# Mutating a helical minibinder against an OmpA-like domain

## The starting design and how it sat

The starting design was a 93-residue helical minibinder directed at an OmpA-like domain-containing protein from Comamonadaceae. Every structure and every effect on binding described here was computed, and none was measured.

Target sequence: MIYFDYNSSEIKPEGVELIDAHARFLIANKTRQVSLEGHTDERGGREFNLALGQKRAEAVRTRMRLQGVTDIQMEAVSFGKEKPAAAGNDDAAHAQNRRAEINYAR

Starting binder sequence: MLSEEERERRREEYANAIFKLALKNPEFRRLLAELSRDDAVEAYREVRAILQAMVAAEPEDEPASPEYYIERLIRQLERLVEVFRERRRRRRR

In silico complex, binder last:
């Protein structure tokens, strides 16, 4: 998973390394497909969080595209705050929910 | 060349134009019609916000085609329809 700071869609250095590893795998395996899924913590409205989740997913997609992955193998989508990884409203739960998932389809 | 303000304005104008085209798309309209009136209004706003995020992610001097964005937007609307259906199962509208 790629984690983000509050209200940010900027990819952290450790996230860049993970994305590049997935990109190398996808380039080597042209039939594999991935869903890049953006998520937020529970703060804010659904519309705002859907947009922020989309920006997070797009940031991952853009990085993978720069590494040579084509759009045929990826799709960037947002779930906003609808699918939390951690329940609750404490700082630890928020940090786990501010994420983009790299999810393989098969 | 262009100021940040001017670049942002151009991206918004392009997104608005794409959204108007999306509203004419038969599959997009069919998906909105599957929702209740209240859910359709909410989905309309959410899809527009998603489109603006998609356009903002691309370089302003080489934006993707309207058709590319519309196809992606249709897939996002499909997912939102499922979200709204799950919400109705858990709670009353």
């Amino acid at each position: 998973m790629i984690y983000f700071d509050y209200n940010s869609s900027e990819i952290k250095p450790e996230g860049v390394e993970l994305i590049d590893a997935h990109a190398r795998f996808l380039i080597a395996n042209k039939t594999r497909q991935v869903s890049l899924e953006g998520h937020t913590d529970e703060r804010g409205g659904r519309e705002f969080n859907l947009a922020l989740g989309q920006k997070r997913a797009e940031a991952v997609r853009t990085r993978m595209r720069l590494q040579g992955v084509t759009d045929i193998q990826m799709e960037a989508v947002s779930f906003g705050k609808e699918k939390p990884a951690a329940a609750g409203n404490d700082d630890a739960a928020h940090a786990q929910n501010r994420r983009a998932e790299i999810n393989y389809a098969r | 060349m262009l100021s940040e303000e001017e670049r942002e304005r151009r991206r918004e104008e392009y997104a608005n134009a794409i959204f108007k085209l999306a509203l004419k798309n038969p599959e997009f309209r069919r998906l909105l019609a599957e929702l209740s009136r209240d859910d359709a209004v909410e989905a309309y706003r959410e899809v527009r916000a998603i489109l603006q995020a998609m356009v903002a992610a691309e370089p302003e001097d080489e934006p993707a085609s309207p058709e590319y964005y519309i196809e992606r937007l249709i897939r996002q609307l499909e997912r939102l329809v499922e979200v709204f259906r799950e919400r109705r199962r858990r709670r009353r509208r």

The binder met the target with its third and fourth helices. Helix 3 lay along a target helix, with binder E46, A49, I50, A53, M54 and A57 covering the stretch from target E47 to E58. In the following loop, binder E58 formed salt bridges with target R61 and R65.

Helix 4 reached across to the neighboring target strand. Binder R75 and R79 paired with target E75, binder Q76 hydrogen-bonded to target Q54, and binder L80 rested on target L50. Farther along, binder V83 touched target E82 and binder R87 lay against target R46.

## Helix 3 along the target helix

Variant 1 carried E46S, and its predicted engagement of the target intensified. The binder glutamate had pressed against target E47 and L50, whereas serine only grazed them, and binder A49 also eased away from target E47. A gain with less contact suggested that a long acidic side chain was a poor neighbor for the target's glutamate. The variant became the current lead.

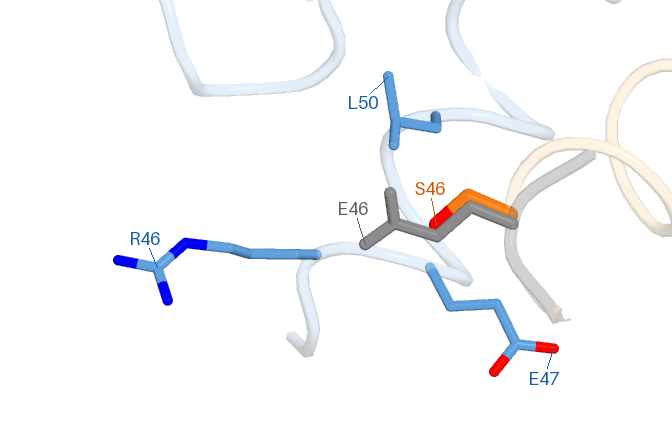
Binder mutation E46S beside target R46, E47 and L50, with the old side chain in gray, the new one in orange and target residues in blue. Here and below, any dashes link polar atoms that lie close in one sampled model; the text counts only contacts that most of the models share.

In variant 2, A49G was computed to be neutral for binding. The alanine had only brushed target E47 and A51, and glycine kept a faint touch on A51, so the methyl group appeared to contribute little. Elsewhere, binder R72 engaged target E58 and the backbone of target A76 while approaching target R61, and binder Q76 lost its hydrogen bond to target Q54. The mutation was not kept.

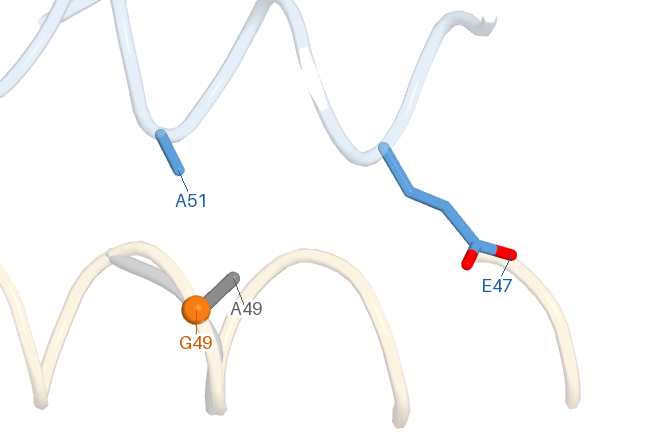
Binder mutation A49G with target E47 and A51.

Variant 3 combined M54Y/R72H/Q76L, and its modelled binding trailed that of the current lead by a wide margin. In the lead, binder M54 lay against target Q54, binder Q76 hydrogen-bonded to that same glutamine and touched target V77, and binder R72 skimmed target D71 and E75. The variant could not be placed reliably on the target, so its contacts were unknown. Crowding target Q54 with a ring while removing its polar partner was one possible cause, but no single mutation could be blamed. All were dropped.

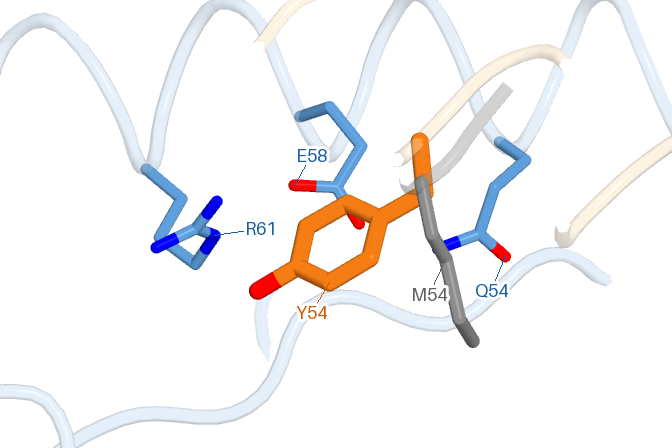
Binder mutation M54Y near target Q54, E58 and R61, with the variant superimposed on the pose of the current lead.

For variant 4, A53Y/M54H, predicted binding strength seemed far lower than for the current lead. Binder A53 had fitted against target Q54 and K55, with binder M54 alongside, and again no dependable bound arrangement emerged. Two rings may have been too much for a place where the helices approached closely. The lead stayed as it was.

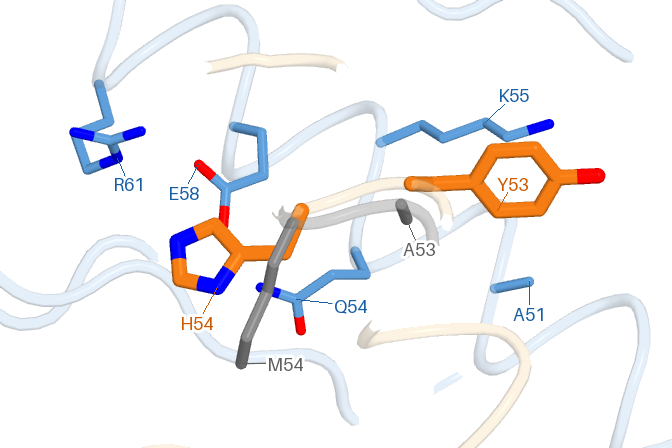
Binder mutations A53Y/M54H overlaid on the pose of the current lead, with target A51, Q54, K55, E58 and R61.

## Around target R46, E47 and E82

Introducing F84Y/R87N in variant 5 was predicted to raise binding to the target greatly. Both positions lay toward the end of helix 4. Binder F84 had made no lasting contact, but tyrosine settled against target R46 and E82 and hydrogen-bonded to R46. Binder R87 had held a positive charge beside target R46, and the neutral asparagine instead hydrogen-bonded to the side chain and backbone of target E82.

Binder E42 also gained a salt bridge to target R46, binder S46 closed on target E47, and binder Y68 hydrogen-bonded to target R61. In exchange, binder Q76 released target Q54, and binder R79 left target E75 and V77. Relief of repulsion and new polar pairing could both have helped, although this variant did not separate them. The pair was carried into the current lead.

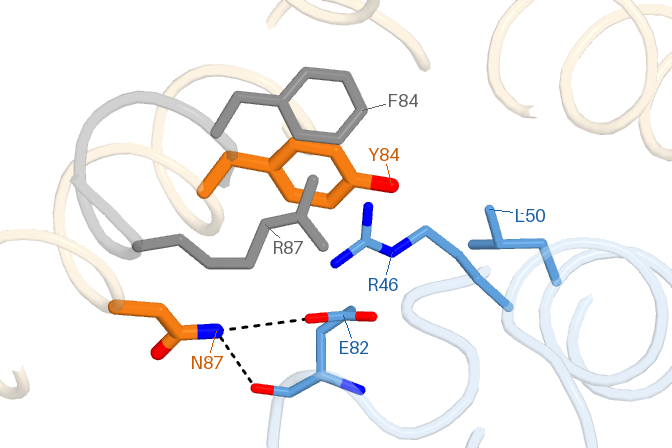
Binder mutations F84Y/R87N with target R46, L50 and E82.

The computed affinity of variant 6, R45K/Y84F, came out behind that of the current lead. Binder R45 on helix 3 had leaned on target E47, which the shorter lysine scarcely reached. Phenylalanine at binder position 84 still touched target R46 but lost the hydrogen bond to it and the contact with target E82. Among other shifts, binder S46, Y68 and Q76 lost contacts while binder P59 and R75 gained some. The result fitted a role for the tyrosine hydroxyl, though R45K could have shared the cost. Neither mutation was retained.

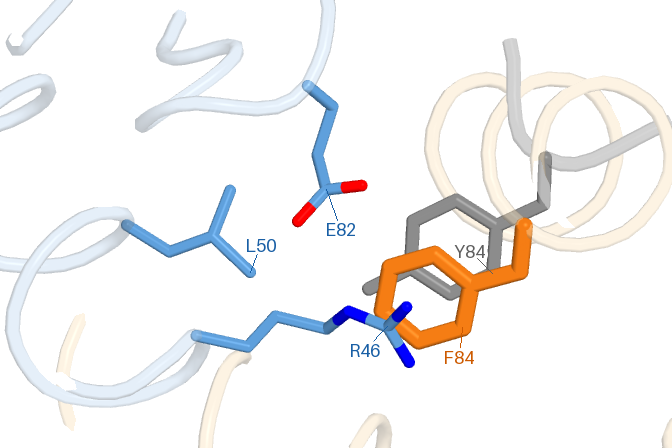
Binder mutation Y84F with target R46, L50 and E82.

With S46A, variant 7, modelled engagement of the target waned. Alanine sat against target E47 just as serine had, so the contacts did not explain the loss. Since serine had outperformed both glutamate and alanine, the site may have preferred a small, uncharged but polar group next to the target's charges. Serine stayed.

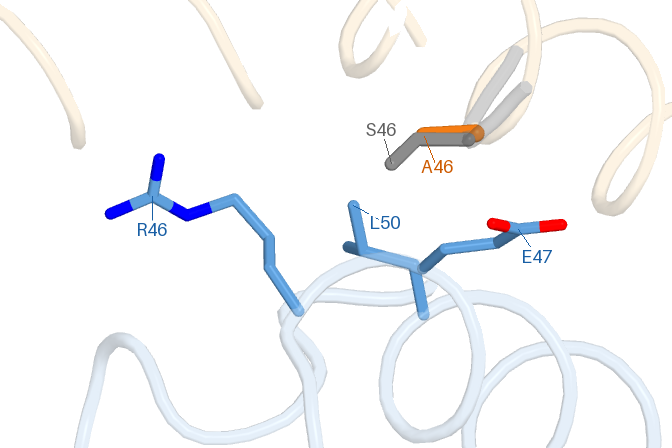
Binder mutation S46A with target R46, E47 and L50.

## The binder loop and the middle of the interface

In variant 8, E58R/R79K was predicted to be neutral for binding. Reversing the charge at binder position 58 replaced salt bridges to target R61 and R65 with like-charge neighbors, but opened a salt bridge to target D71. Binder R79 had paired with target E37 and touched target F79, whereas lysine lay on target V77 and F79 without that pairing. Binder Y68 also lost its hydrogen bond to target R61. The mixed charges facing the loop may have offered a partner for either sign. The current lead was unchanged.

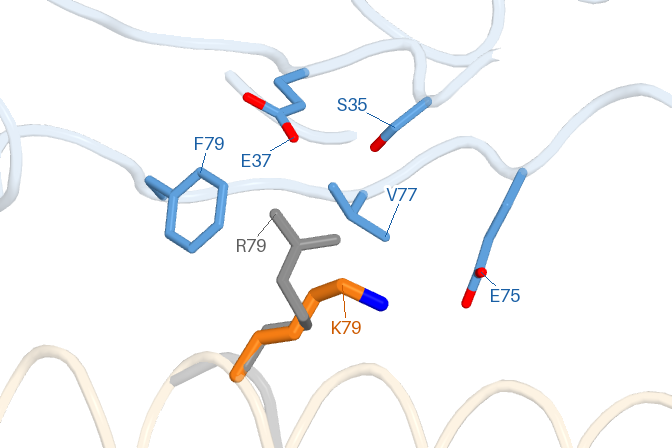
Binder mutation R79K with target S35, E37, E75, V77 and F79.

Variant 9 carried E5A/A53V/A64R, and its predicted binding surpassed that of the current lead. Binder A53 had been touching only target Q54, while valine spread across target A51, Q54 and K55, plausibly filling a shallow space along the helix. Binder A64 in the loop had made no stable contact, but arginine reached target D71 for a salt bridge, despite lying near target R61 and R65. Binder position 5 in helix 1 stayed out of the interface. The valine and arginine were therefore the likelier contributors, in unknown shares. All three mutations went forward as the new lead.

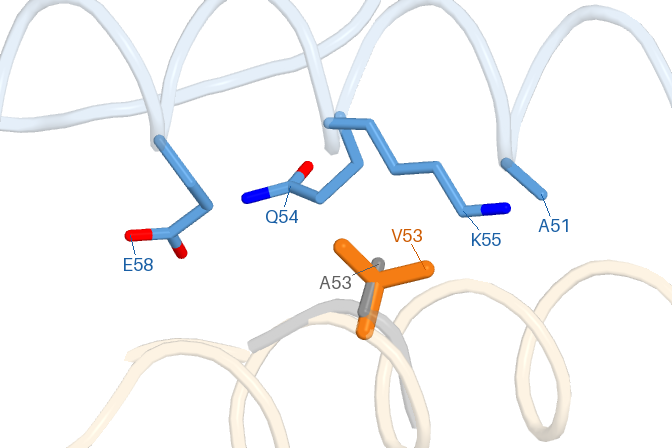
Binder mutation A53V with target A51, Q54, K55 and E58.

For variant 10, V53Y, computed binding strength seemed lower than for the current lead. Tyrosine touched the same target residues, A51, Q54 and K55, so its extra bulk brought no new partner. In the loop, binder E58 moved near the like charge of target D71, and binder R64 drew away from target R65. The inference was that this space accommodated a compact side chain better than a large ring, which also fitted the earlier A53Y/M54H result. Valine was kept.

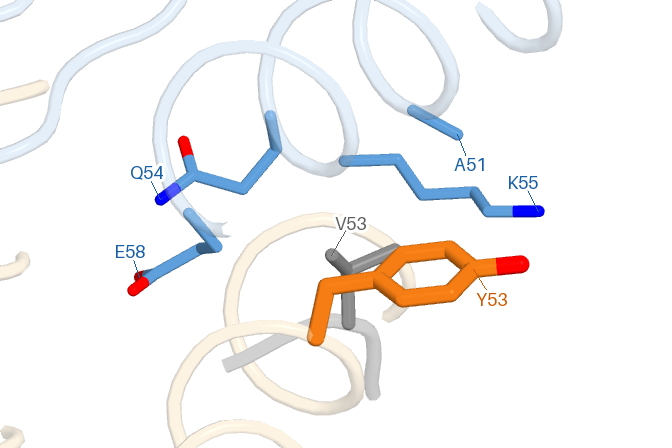
Binder mutation V53Y with target A51, Q54, K55 and E58.

## Helix 4 and its surroundings

Introducing L80A in variant 11 was predicted to lower binding sharply. Binder L80 had spanned target L50 and F79, and alanine held neither. Binder S46 also lost its packing against target E47, as did binder Y84 against target R46 and E82. This single mutation pointed to the leucine as a hydrophobic anchor that also steadied its neighbors. The current lead retained it.

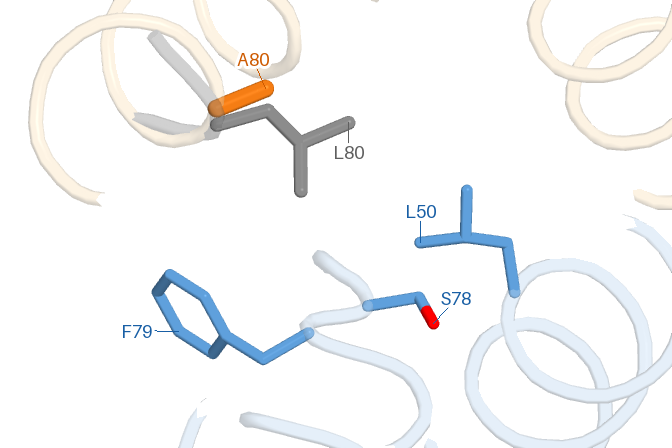
Binder mutation L80A with target L50, S78 and F79.

Set against the current lead, the modelled affinity of variant 12, E58R/Q76F, came out far behind. Binder Q76 had rested on target V77 and hydrogen-bonded to the backbone of target S78. Phenylalanine, unable to make that bond, lay on target L50 instead. Binder R58 paired with target E58 but pressed against target R61, formerly its position's salt-bridge partner. The whole binder shifted, separating binder S46 from target E47 and moving binder R72 from target E58 to E75. Because E58R had been tolerated in another background, Q76F was the stronger suspect, though it was not isolated. Both were discarded.

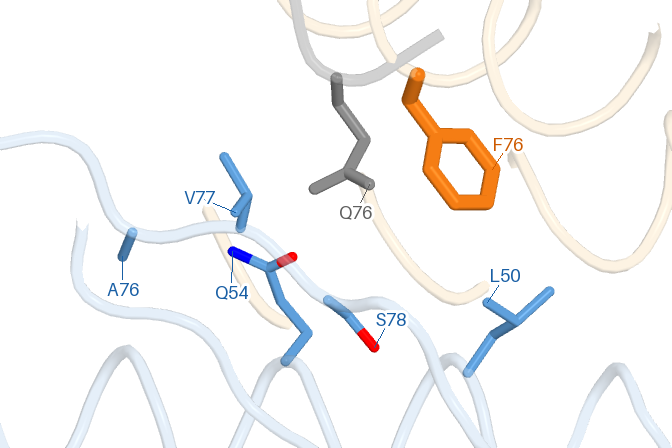
Binder mutation Q76F with target L50, Q54, A76, V77 and S78.

In variant 13, E27R/L77A/R91A, predicted engagement of the target waned steeply. None of these binder positions, 27 in helix 2 or 77 and 91 in helix 4, held a consistent target contact before or after. Even so, binder S46 came off target E47, binder R72 lost its salt bridge to target E58, and binder R79 picked up target E75 and V77. Direct contacts could not account for the outcome. Binder L77 may have supported the helical bundle from within, but that remained a conjecture, and the variant was set aside.

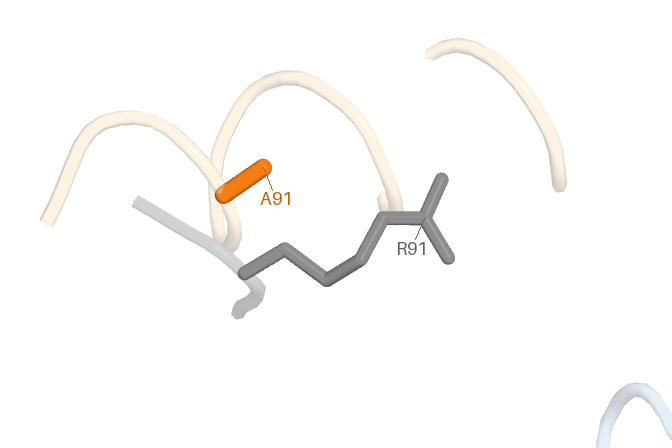
Binder mutation R91A, with no target residue near enough to be drawn.

In variant 14, S46L/Y68H/N87R was computed to be unfavorable for binding. Leucine at binder position 46 touched target R46, E47 and L50, while neighboring binder E42 and R45 lost packing, perhaps through crowding. Binder position 68 made only glancing contact as either tyrosine or histidine. At binder position 87, arginine traded the hydrogen bonds to target E82 for a salt bridge and brought positive charge back beside target R46. The loss agreed with the earlier results at positions 46 and 87 without being assignable to either. The current lead stood.

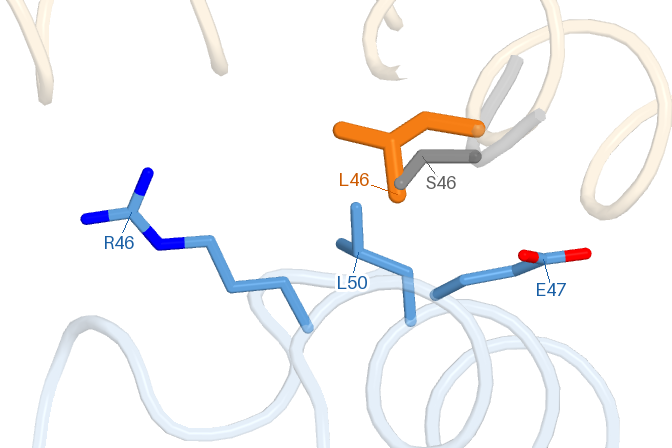
Binder mutation S46L with target R46, E47 and L50.

## Facing the target strands

Predicted binding by variant 15, R79A, resembled that of the current lead. Binder R79 had hydrogen-bonded to target S35, formed a salt bridge with target E37 and lain against target F79, and alanine kept only the last of these. The polar contacts apparently added little, as can happen when pairing a flexible charged side chain barely repays its loss of water and freedom. The mutation was not adopted.

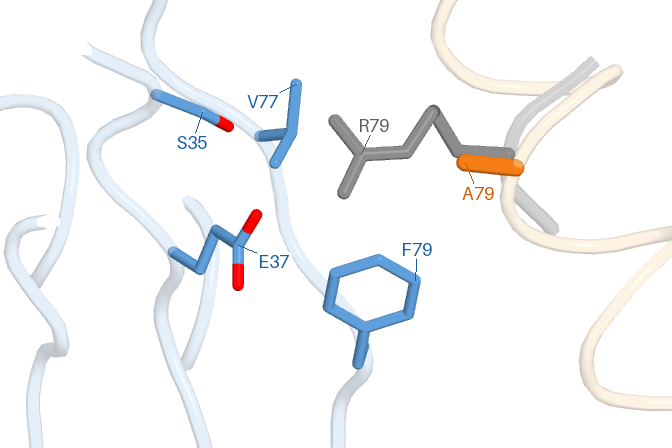
Binder mutation R79A with target S35, E37, V77 and F79.

For variant 16, R79Q, modelled binding strength seemed level with the current lead. Glutamine likewise gave up target S35 and E37 while staying against target F79. Together with alanine, and with lysine in the earlier pair, this marked binder position 79 as tolerant. Arginine remained.

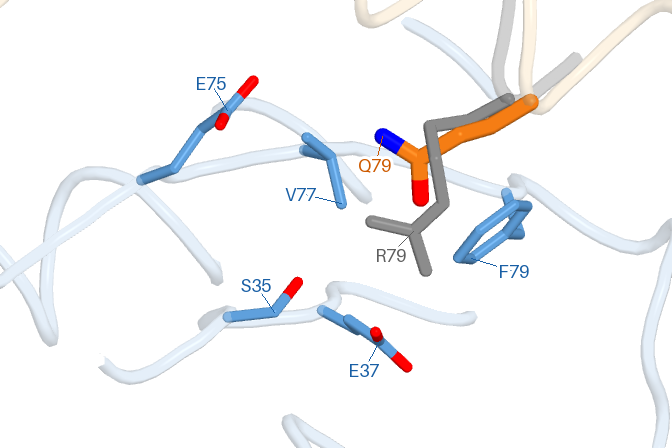
Binder mutation R79Q with target S35, E37, E75, V77 and F79.

Introducing R72F/V83M in variant 17 was predicted to lower binding to the target. Binder R72, although close to target R61, had linked target E58 to the backbone of target A76 through a salt bridge and a hydrogen bond. Phenylalanine offered only packing on target E75, A76 and V77. Binder V83 had nestled among target F79, E82 and K83, whereas methionine touched only E82. Binder Q76 also slipped off target V77. Either the lost polar link or the poorer fit against the target loop could have been responsible, and neither mutation was kept.

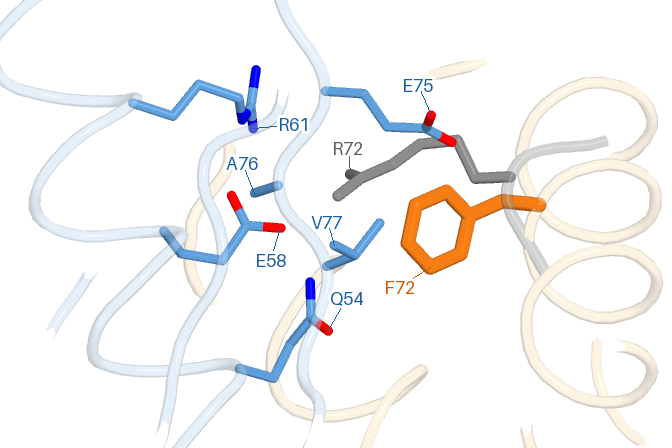
Binder mutation R72F with target Q54, E58, R61, E75, A76 and V77.

## The whole interface

The best design overall was variant 9, which differed from the start by E5A/E46S/A53V/A64R/F84Y/R87N. Its predicted binding was far better than that of the starting design, and its interface was modelled with confidence.

Final binder sequence: MLSEAERERRREEYANAIFKLALKNPEFRRLLAELSRDDAVEAYRSVRAILQVMVAAEPEDEPRSPEYYIERLIRQLERLVEVYRENRRRRRR

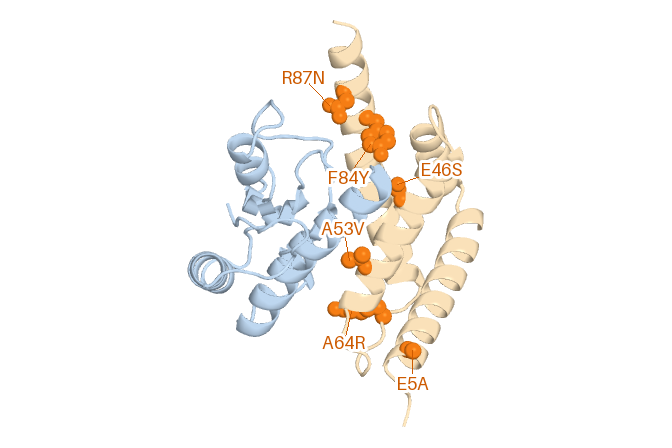
The final complex, with the target in pale blue, the binder in pale orange and the side chains that differ from the start as orange spheres.

The predictions favored a hydrophobic center with well-matched polar groups around it. Binder L80, covering target L50 and F79, was the clearest single requirement. Along the target helix, they favored a small polar serine at binder position 46 and a compact valine at 53, beside the retained binder I50 and M54. Near target R46 and E82, the largest gain came from binder Y84 and N87 together, although the final model kept the tyrosine's packing without its hydrogen bond. Combined mutations suggested, less directly, keeping binder R72 and Q76 to bond with the target strand's backbone, and binder V83 against the target loop. Binder R64 supplied a partner for target D71, while binder position 79 accepted varied side chains.

The predictions argued against shortening binder L80, placing glutamate or alanine at binder position 46, or putting a large ring at 53. On the evidence of combined mutations, they also disfavored rings at binder position 54, hydrophobic replacements for binder Q76, arginine at binder position 87 beside target R46, and changes away from the interface that might loosen the binder's own fold.